# Nanobody variants against UPF0235 protein HXX25_12415

The target was UPF0235 protein HXX25_12415 from Alphaproteobacteria.

Target sequence: MPALKPAGFSISVRLTPNARRDSLDGWETDADGQDVLRAHVRAVPEKGKANAALVKLLAKRMGIGKTRLTLTRGQTSRIKTIAIACEAGEAGALAAKLTEADT

Starting nanobody, numbered sequentially along the chain: QVQLQESGGGLVQAGGSLRLSCAASERTSSILFMGWFRQGPGKEREFAAAINTRDGSTYYADSVKGRFTISRDNDKNTVYLQMNSLKPDDTAVYYCAALPVLQDPDGRDENDYGYWGQGTQVTVSS

This is the structural model for those sequences.
């Protein structure tokens, strides 16, 4: 039996600021085989505004409070790592809400 | 939204075989595992089998290893569970499930699965 997982899960996000709309645009796999969720926000890329908009967008999509999301890597990079705090039983259901692209 | 549809359940005598099918409603690269879980009368739901959609690795519960085979048809977004040498203890509702993209997934852990079918009944009579 594998060890029990820590509570929560993480995702990688490619964030495009200054977009026409806030959207989550589906998953892509980069050259290294890593899965990255594409995201667009209207917010400008200054002073953490785009990062805050991304957190709000993800939280809204998953139906959870923003305080359960932490930007753990990529403060100044297009590729971000977001940790989502959840009970073990929530992980699959929350992650599934991020699977479908916005239309 | 990914929807899963099971088929192939039914009544079979001990020692017999059944093949379950699970079709996903759309092809998506954002599903990491497809798996089968089962819930027998008065029991908790338990892992039976899973397949990694990226590399084809397969995983089985000890109670079914050697008798059940999970496989995948890439062209149809379909997974199968071939169940041989069936025993009355295999009687259960069998659920197909799909595991979305997340870090450090565990194909045996039902908590990592985010999509579930409605289940198909398998009854093994003696």
């Amino acid at each position: 039996m594998p060890a029990l997982k820590p509570a929560g899960f993480s995702i990688s996000v490619r964030l495009t600021p200054n977009a026409r709309r806030d959207s989550l645009d589906g998953w892509e796999t980069d050259a290294d085989g890593q899965d990255v969720l594409r995201a667009h926000v209207r917010a400008v890329p200054e002073k953490g505004k785009a990062n805050a908009a991304l957190v709000k967008l993800l939280a809204k999509r998953m139906g959870i409070g923003k305080t359960r999301l932490t930007l753990t890597r990529g403060q100044t990079s297009r590729i971000k790592t977001i940790a989502i705090a959840c009970e073990a039983g929530e992980a699959g259901a929350l992650a599934a809400k991020l699977t479908e692209a916005d239309t | 939204q990914v929807q899963l549809q099971e088929s192939g359940g039914g009544l079979v005598q001990a020692g017999g075989s059944l093949r379950l099918s699970c079709a996903a409603s759309e092809r998506t690269s954002s599903i990491l595992f497809m798996g089968w879980f089962r819930q027998g009368p008065g029991k908790e739901r338990e892992f039976a089998a899973a397949i990694n959609t990226r590399d084809g690795s397969t995983y089985y519960a000890d109670s079914v290893k050697g008798r059940f085979t999970i496989s995948r048809d890439n062209d149809k977004n379909t997974v199968y569970l071939q169940m041989n040498s069936l025993k009355p203890d295999d009687t259960a509702v069998y659920y197909c499930a799909a595991l979305p993209v997340l870090q450090d997934p565990d194909g045996r852990d039902e908590n990592d699965y985010g999509y579930w079918g409605q289940g198909t009944q398998v009854t093994v009579s003696s």

All structures and changes in binding described here were computed, not observed in experiments.

## CDR3 along the target helix

Round 1 introduced p.Leu102Ile/p.Asn111Asp into the nanobody's CDR3. Leu102 had packed against target Phe9 and Ala95, while Asn111 lay against target Ala88 and Gly89 and shared a backbone hydrogen bond with Gly92. The variant ranked worse than the starting design, which remained the parent sequence. No reliable pose emerged, and the effects of earlier side-chain branching at 102 and a new charge at 111 could not be separated.

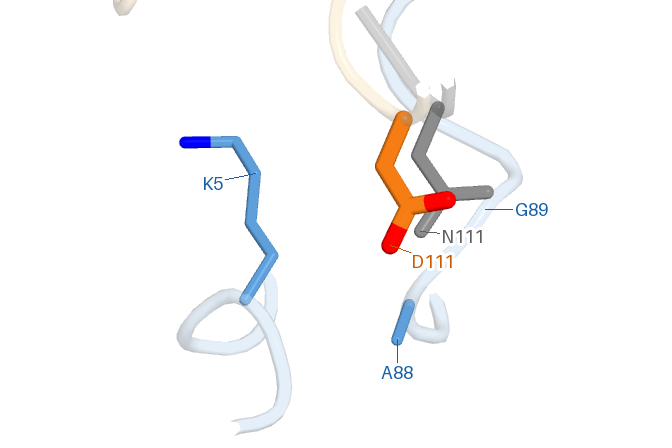
The p.Asn111Asp change near target Lys5, Ala88 and Gly89, with the old side chain gray, the new one orange and target residues blue. Each close-up shows one of several predicted models, with close polar atoms joined by dashes; the text goes by what most predictions agree on, which may be fewer bonds.

Round 2 tested p.Tyr115Phe. This CDR3 tyrosine had rested on target Ala96 and hydrogen-bonded to its backbone and to Thr99. The change ranked far better and was carried forward. Phe115 packed on both Ala96 and Thr99, although the hydrogen bonds disappeared, as did one from binder Asp104 to target Lys5. This face of the helix probably suited a plain aromatic ring, which has no hydroxyl to strip of water on burial.

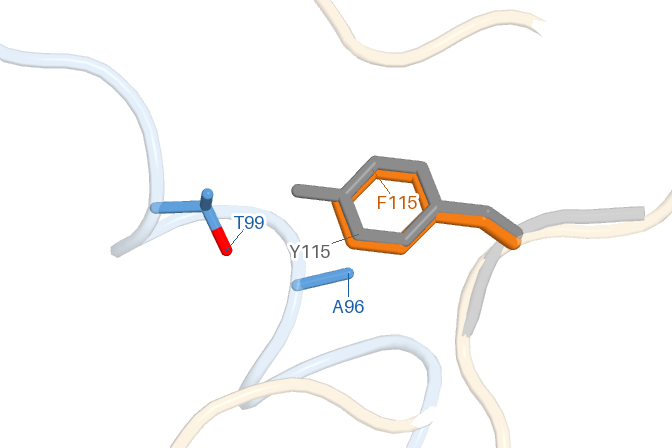
The p.Tyr115Phe change beside target Ala96 and Thr99.

In round 3, p.Gly114Ala added a methyl group where CDR3 only grazed target Gly92, Ala93 and Ala96. It ranked far worse than the new parent sequence and gave no dependable pose. The methyl may have crowded the helix, or the loop may have needed a backbone shape that glycine adopts more easily.

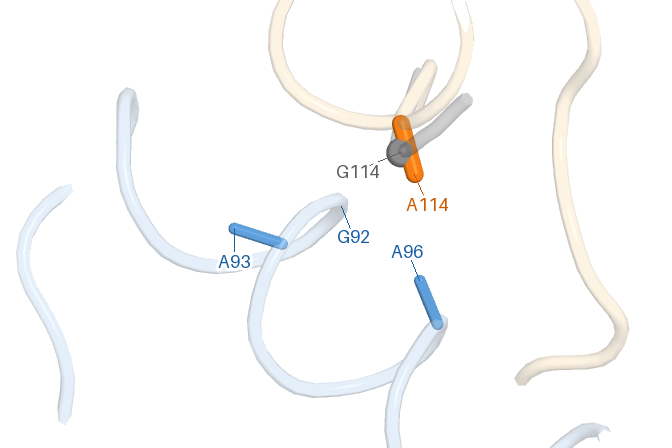
The p.Gly114Ala change near target Gly92, Ala93 and Ala96.

Round 4 made p.Tyr113Asn in the neighbouring residue, which had only marginal contact with target Gly92 and Ala93. The result ranked far worse, and the complex could not be modelled with confidence. Such light contact did not explain the loss; the ring may instead have supported the fold of CDR3.

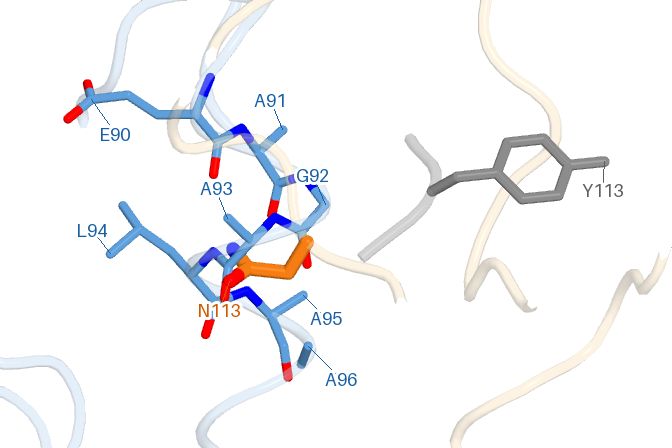
The p.Tyr113Asn variant laid onto the earlier design's pose, beside target residues Glu90 to Ala96.

## The Ser10 strand and the Asp35 patch

Round 5 combined p.Gln103Phe/p.Phe115Ser. In the parent sequence, CDR3 residue Gln103 packed on target Ser10, formed a backbone-to-backbone hydrogen bond with it, and also hydrogen-bonded to Ser12. Phe115 covered target Ala96 and Thr99. The pair ranked far worse, with no trustworthy pose. Losing either the polar group at the strand or the ring on the helix could have been responsible.

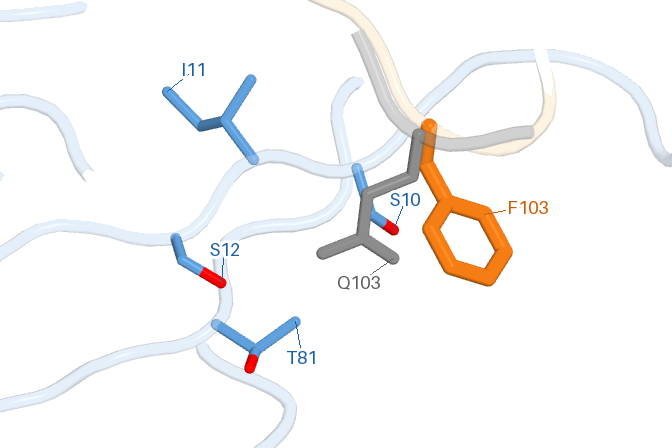
The p.Gln103Phe change beside target Ser10, Ile11, Ser12 and Thr81.

Round 6 changed only the glutamine facing target Ser10 and Ser12, through p.Gln103Tyr. This ranked far worse than the parent sequence. Tyr103 kept the backbone bond and packing with Ser10 but lost the bond to Ser12. The long, rigid side chain seemed to fit the strand poorly, giving up a polar contact and gaining nothing in exchange.

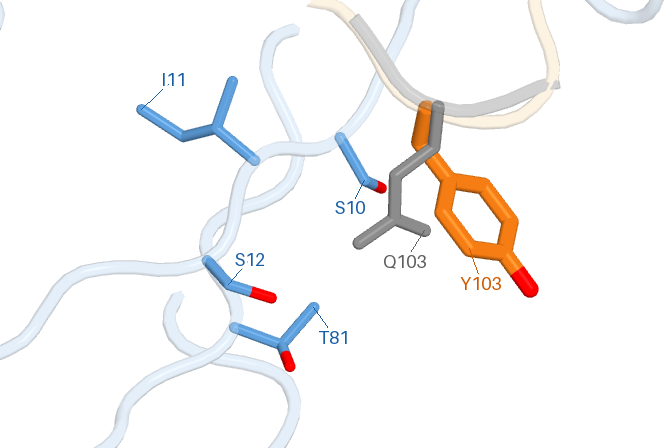
The p.Gln103Tyr change against target Ser10, Ile11, Ser12 and Thr81.

Round 7 moved to the other loops with p.Glu26Tyr/p.Arg54Asn. Glu26 in CDR1 had sat near the like charge of target Glu100, and Arg54 in CDR2 had formed a salt bridge with target Asp35. Together the changes ranked far worse. Neither new residue held a stable contact, binder Ser30 gained packing on target Trp27, and binder Gln103 lost its bond to Ser12. Losing the salt bridge plausibly outweighed any relief of repulsion, though neither change was tested alone.

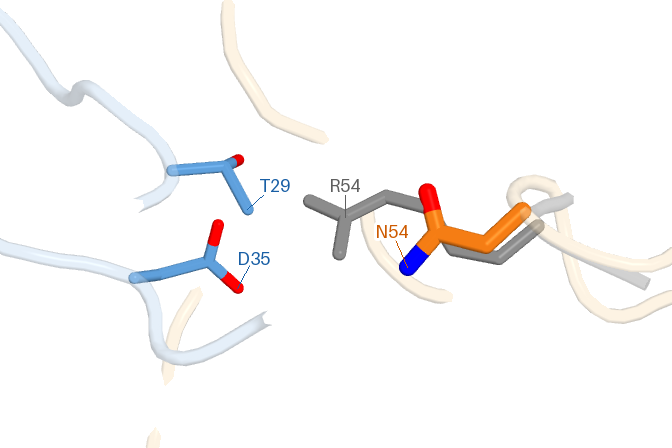
The p.Arg54Asn change near target Thr29 and Asp35.

In round 8, p.Gln103Leu put an aliphatic side chain in place of the glutamine bonded to target Ser10 and Ser12. It ranked about level with the parent sequence, which was retained. Leu103 preserved the Ser10 contacts and lacked the Ser12 bond, but also packed on target Ile11. That hydrophobic contact, which tyrosine had not made, may have offset the missing bond.

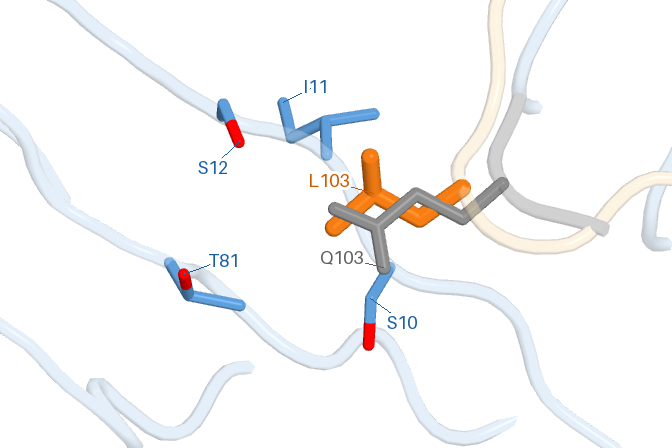
The p.Gln103Leu change alongside target Ser10, Ile11, Ser12 and Thr81.

Round 9 tried p.Val101Ser at a CDR3 residue nestled against target Trp27 and Asp35. The serine variant ranked worse. Ser101 still touched both and added a hydrogen bond to Asp35, and binder Ser30 picked up packing on Trp27. Valine's nonpolar surface was probably worth more beside the tryptophan than a hydrogen bond that had to compete with water.

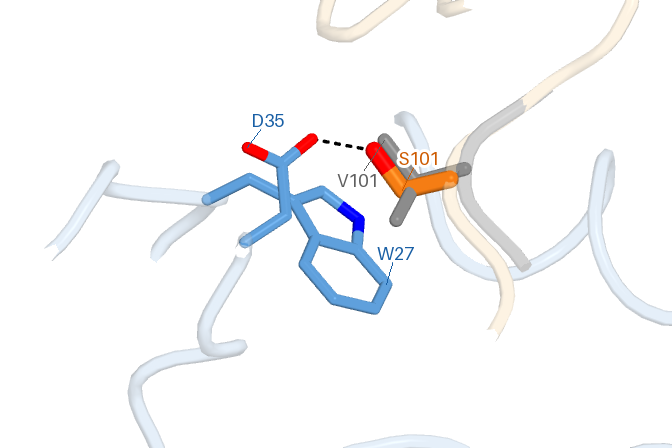
The p.Val101Ser change next to target Trp27 and Asp35.

## The helix face around Gly92 and Ala96

Round 10 applied p.Pro100Lys to the CDR3 proline that sat on target Ala95 and Ala96. It ranked far worse, and no convincing pose was found. Proline likely both stiffened the loop and matched the small, nonpolar alanines, roles that a flexible, charged side chain would fill poorly.

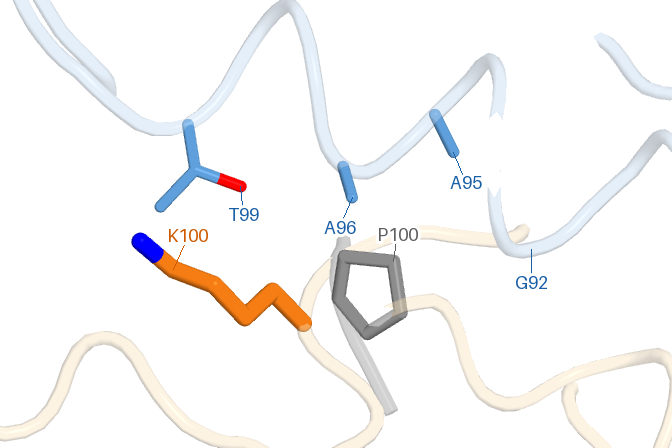
The p.Pro100Lys variant laid onto the earlier design's pose, near target Gly92, Ala95, Ala96 and Thr99.

Round 11 paired p.Pro100Asp/p.Phe115Trp, replacing the residues that together covered target Ala95, Ala96 and Thr99. This combination also ranked far worse and yielded no secure pose. A charge at 100 again accompanied a loss, consistent with a preference for nonpolar contact, but the larger ring at 115 could have contributed.

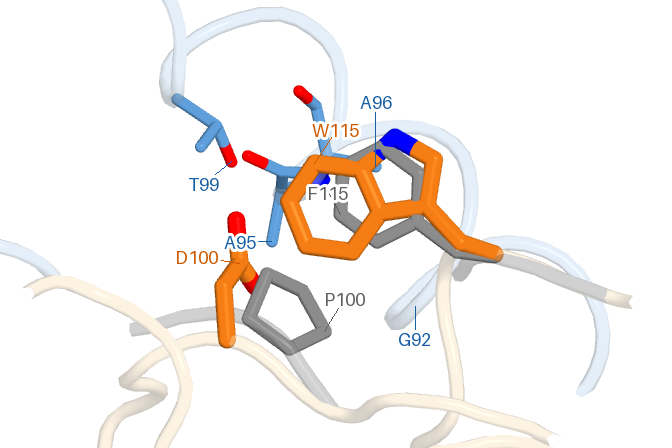
The p.Pro100Asp/p.Phe115Trp variant laid onto the earlier design's pose, by target Gly92, Ala95, Ala96 and Thr99.

Round 12 brought together p.Gln103Tyr/p.Phe115Glu, altering the contacts with target Ser10 and Ser12 on the strand and Ala96 and Thr99 on the helix. The design ranked far worse, its pose unresolved. Tyr103 had already been costly alone, so the share due to glutamate was unknown, although a carboxylate seemed a poor match for alanine.

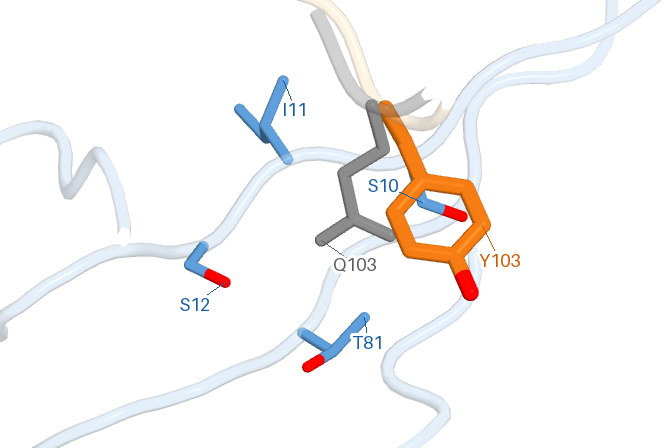
The p.Gln103Tyr change near target Ser10, Ile11, Ser12 and Thr81.

Round 13 reversed a CDR3 charge with p.Asp112Lys. The aspartate had formed a salt bridge with target Lys5 in the starting design, but in the parent sequence it merely brushed target Ala91 and Gly92. The reversal ranked far worse. Lys112 skimmed Gly92, and binder Gln103 lost both its backbone bond to Ser10 and its bond to Ser12. Binder Ser30 meanwhile packed on target Thr99 and hydrogen-bonded to its backbone. These distant effects suggested that the binder had shifted and loosened its hold on the strand.

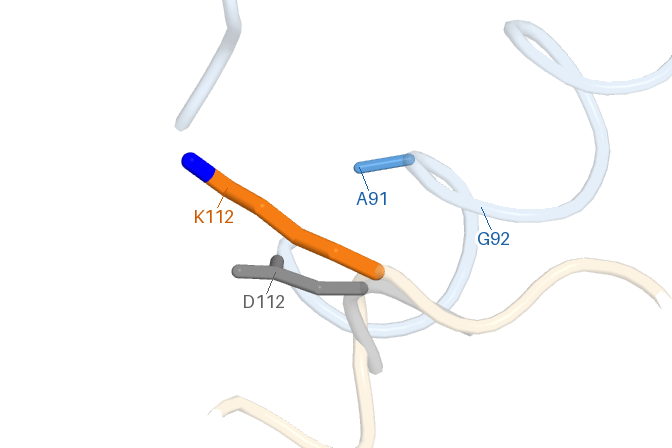
The p.Asp112Lys change near target Ala91 and Gly92.

Round 14 used p.Tyr113Thr to revisit the tyrosine at the fringe of target Gly92 and Ala93. Threonine ranked far worse and left the pose uncertain. With asparagine, this was another small polar replacement to fare badly, supporting the inference that the large ring helped shape the loop.

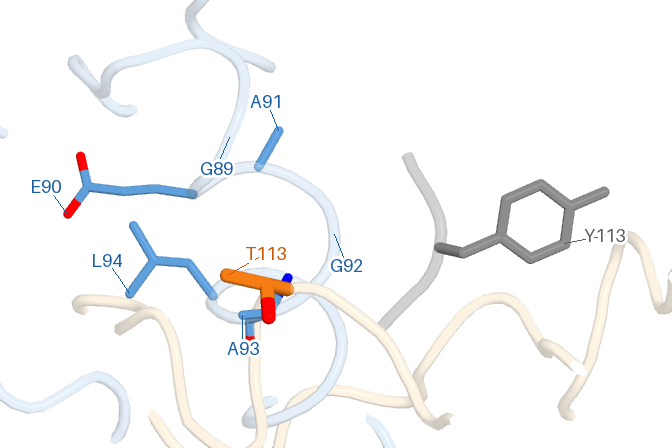
The p.Tyr113Thr variant laid onto the earlier design's pose, beside target residues Gly89 to Leu94.

## CDR3 between strand and helix

Round 15 tested p.Gln103His/p.Asn111Asp. Gln103 had been bonded to target Ser10 and Ser12, while Asn111 touched target Ala88 and Gly89 and shared a backbone bond with Gly92. The pair ranked better and became the parent sequence. His103 kept the Ser10 contacts, packed on Ile11, and hydrogen-bonded to Ser12 through both its side chain and its backbone. Asp111 retained the Gly89 and Gly92 contacts but left Ala88. Histidine appeared to combine leucine's packing with glutamine's polarity, in a smaller ring than tyrosine's, though the gain could not be assigned to either change alone.

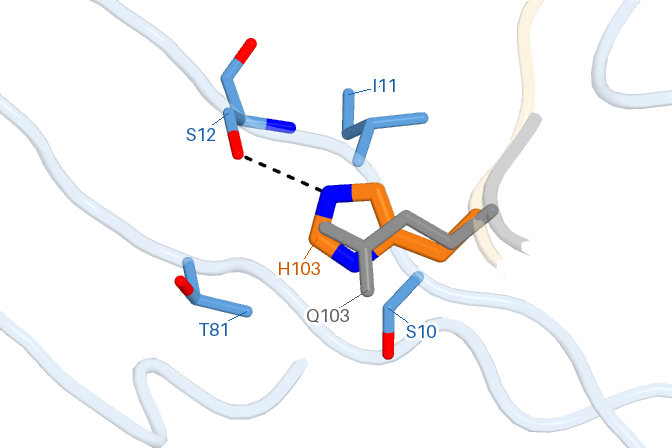
The p.Gln103His change against target Ser10, Ile11, Ser12 and Thr81.

Round 16 introduced p.Leu32Val/p.Asp111Glu. Leu32 in CDR1 had just reached target Asp35, and Asp111 lay on target Gly89 with its backbone bonded to Gly92. The variant ranked far worse, without a credible pose. A longer acid may not have fitted at the start of the helix, or valine may have disturbed packing within the nanobody.

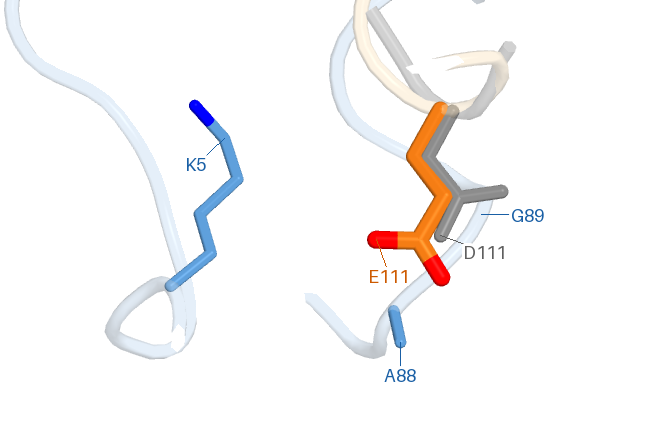
The p.Asp111Glu change near target Lys5, Ala88 and Gly89.

In round 17, p.Leu102Met replaced the CDR3 leucine lying between target Phe9 and Ala95. Methionine ranked better and was kept. It packed on Phe9 but no longer on Ala95, and binder Pro100 lost a contact with target Gly92, so the contacts did not account for the gain. A flexible, unbranched side chain may have settled more comfortably against the aromatic ring, which would also fit the setback with isoleucine in round 1.

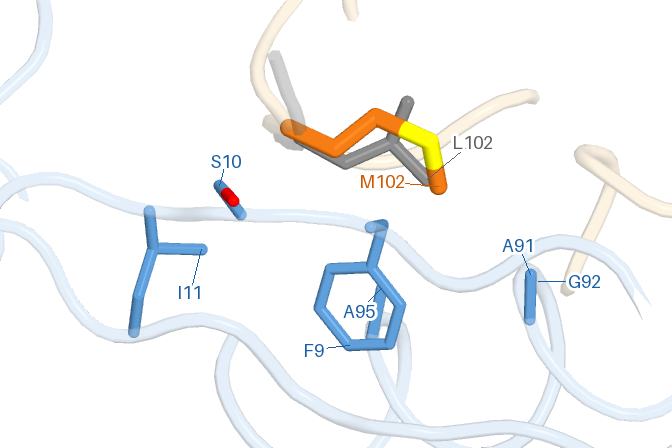
The p.Leu102Met change among target Phe9, Ser10, Ile11, Ala91, Gly92 and Ala95.

## What the predictions favored

The best design carried p.Leu102Met/p.Gln103His/p.Asn111Asp/p.Tyr115Phe. It ranked far better than the starting nanobody, and its interface was predicted with confidence.

Final sequence: QVQLQESGGGLVQAGGSLRLSCAASERTSSILFMGWFRQGPGKEREFAAAINTRDGSTYYADSVKGRFTISRDNDKNTVYLQMNSLKPDDTAVYYCAALPVMHDPDGRDEDDYGFWGQGTQVTVSS

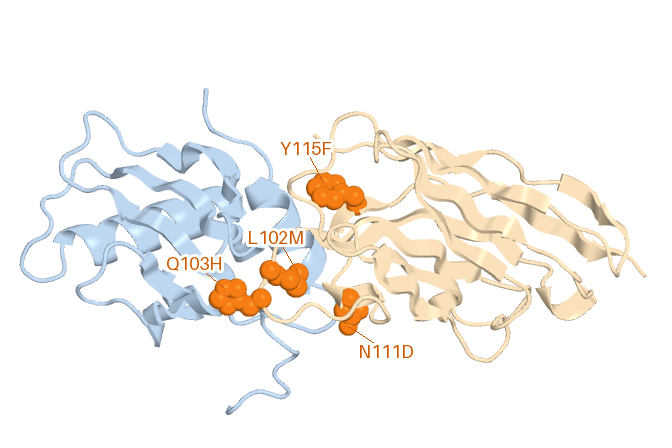
The whole final complex, with the target pale blue, the binder pale orange and side chains that differ from the start as orange spheres.

The predictions favored a CDR3 that bridged the target's helix and strands. On the helix they preferred nonpolar rings, with binder Pro100 on Ala95 and Ala96 and binder Phe115 on Ala96 and Thr99. Target Trp27 suited a small hydrophobic residue at binder position 101, and target Phe9 a flexible one at 102. At 103, the favored residue was a compact histidine that could bond to target Ser10 and Ser12 while packing on Ile11. Binder Asp111 bonded to the backbone of target Gly89 and Gly92, and binder Arg54 kept its salt bridge to target Asp35, although neither contribution was isolated.

The predictions argued against lysine at binder positions 100 and 112, serine at 101, tyrosine at 103, and hydroxyl-bearing tyrosine in place of Phe115. Designs with serine, glutamate or tryptophan at 115 also ranked far worse, but always alongside another change. Binder Asp112, Tyr113 and Gly114 were best left intact: they hardly touched the target, yet every replacement tried was costly, probably because they held the contacting residues in place.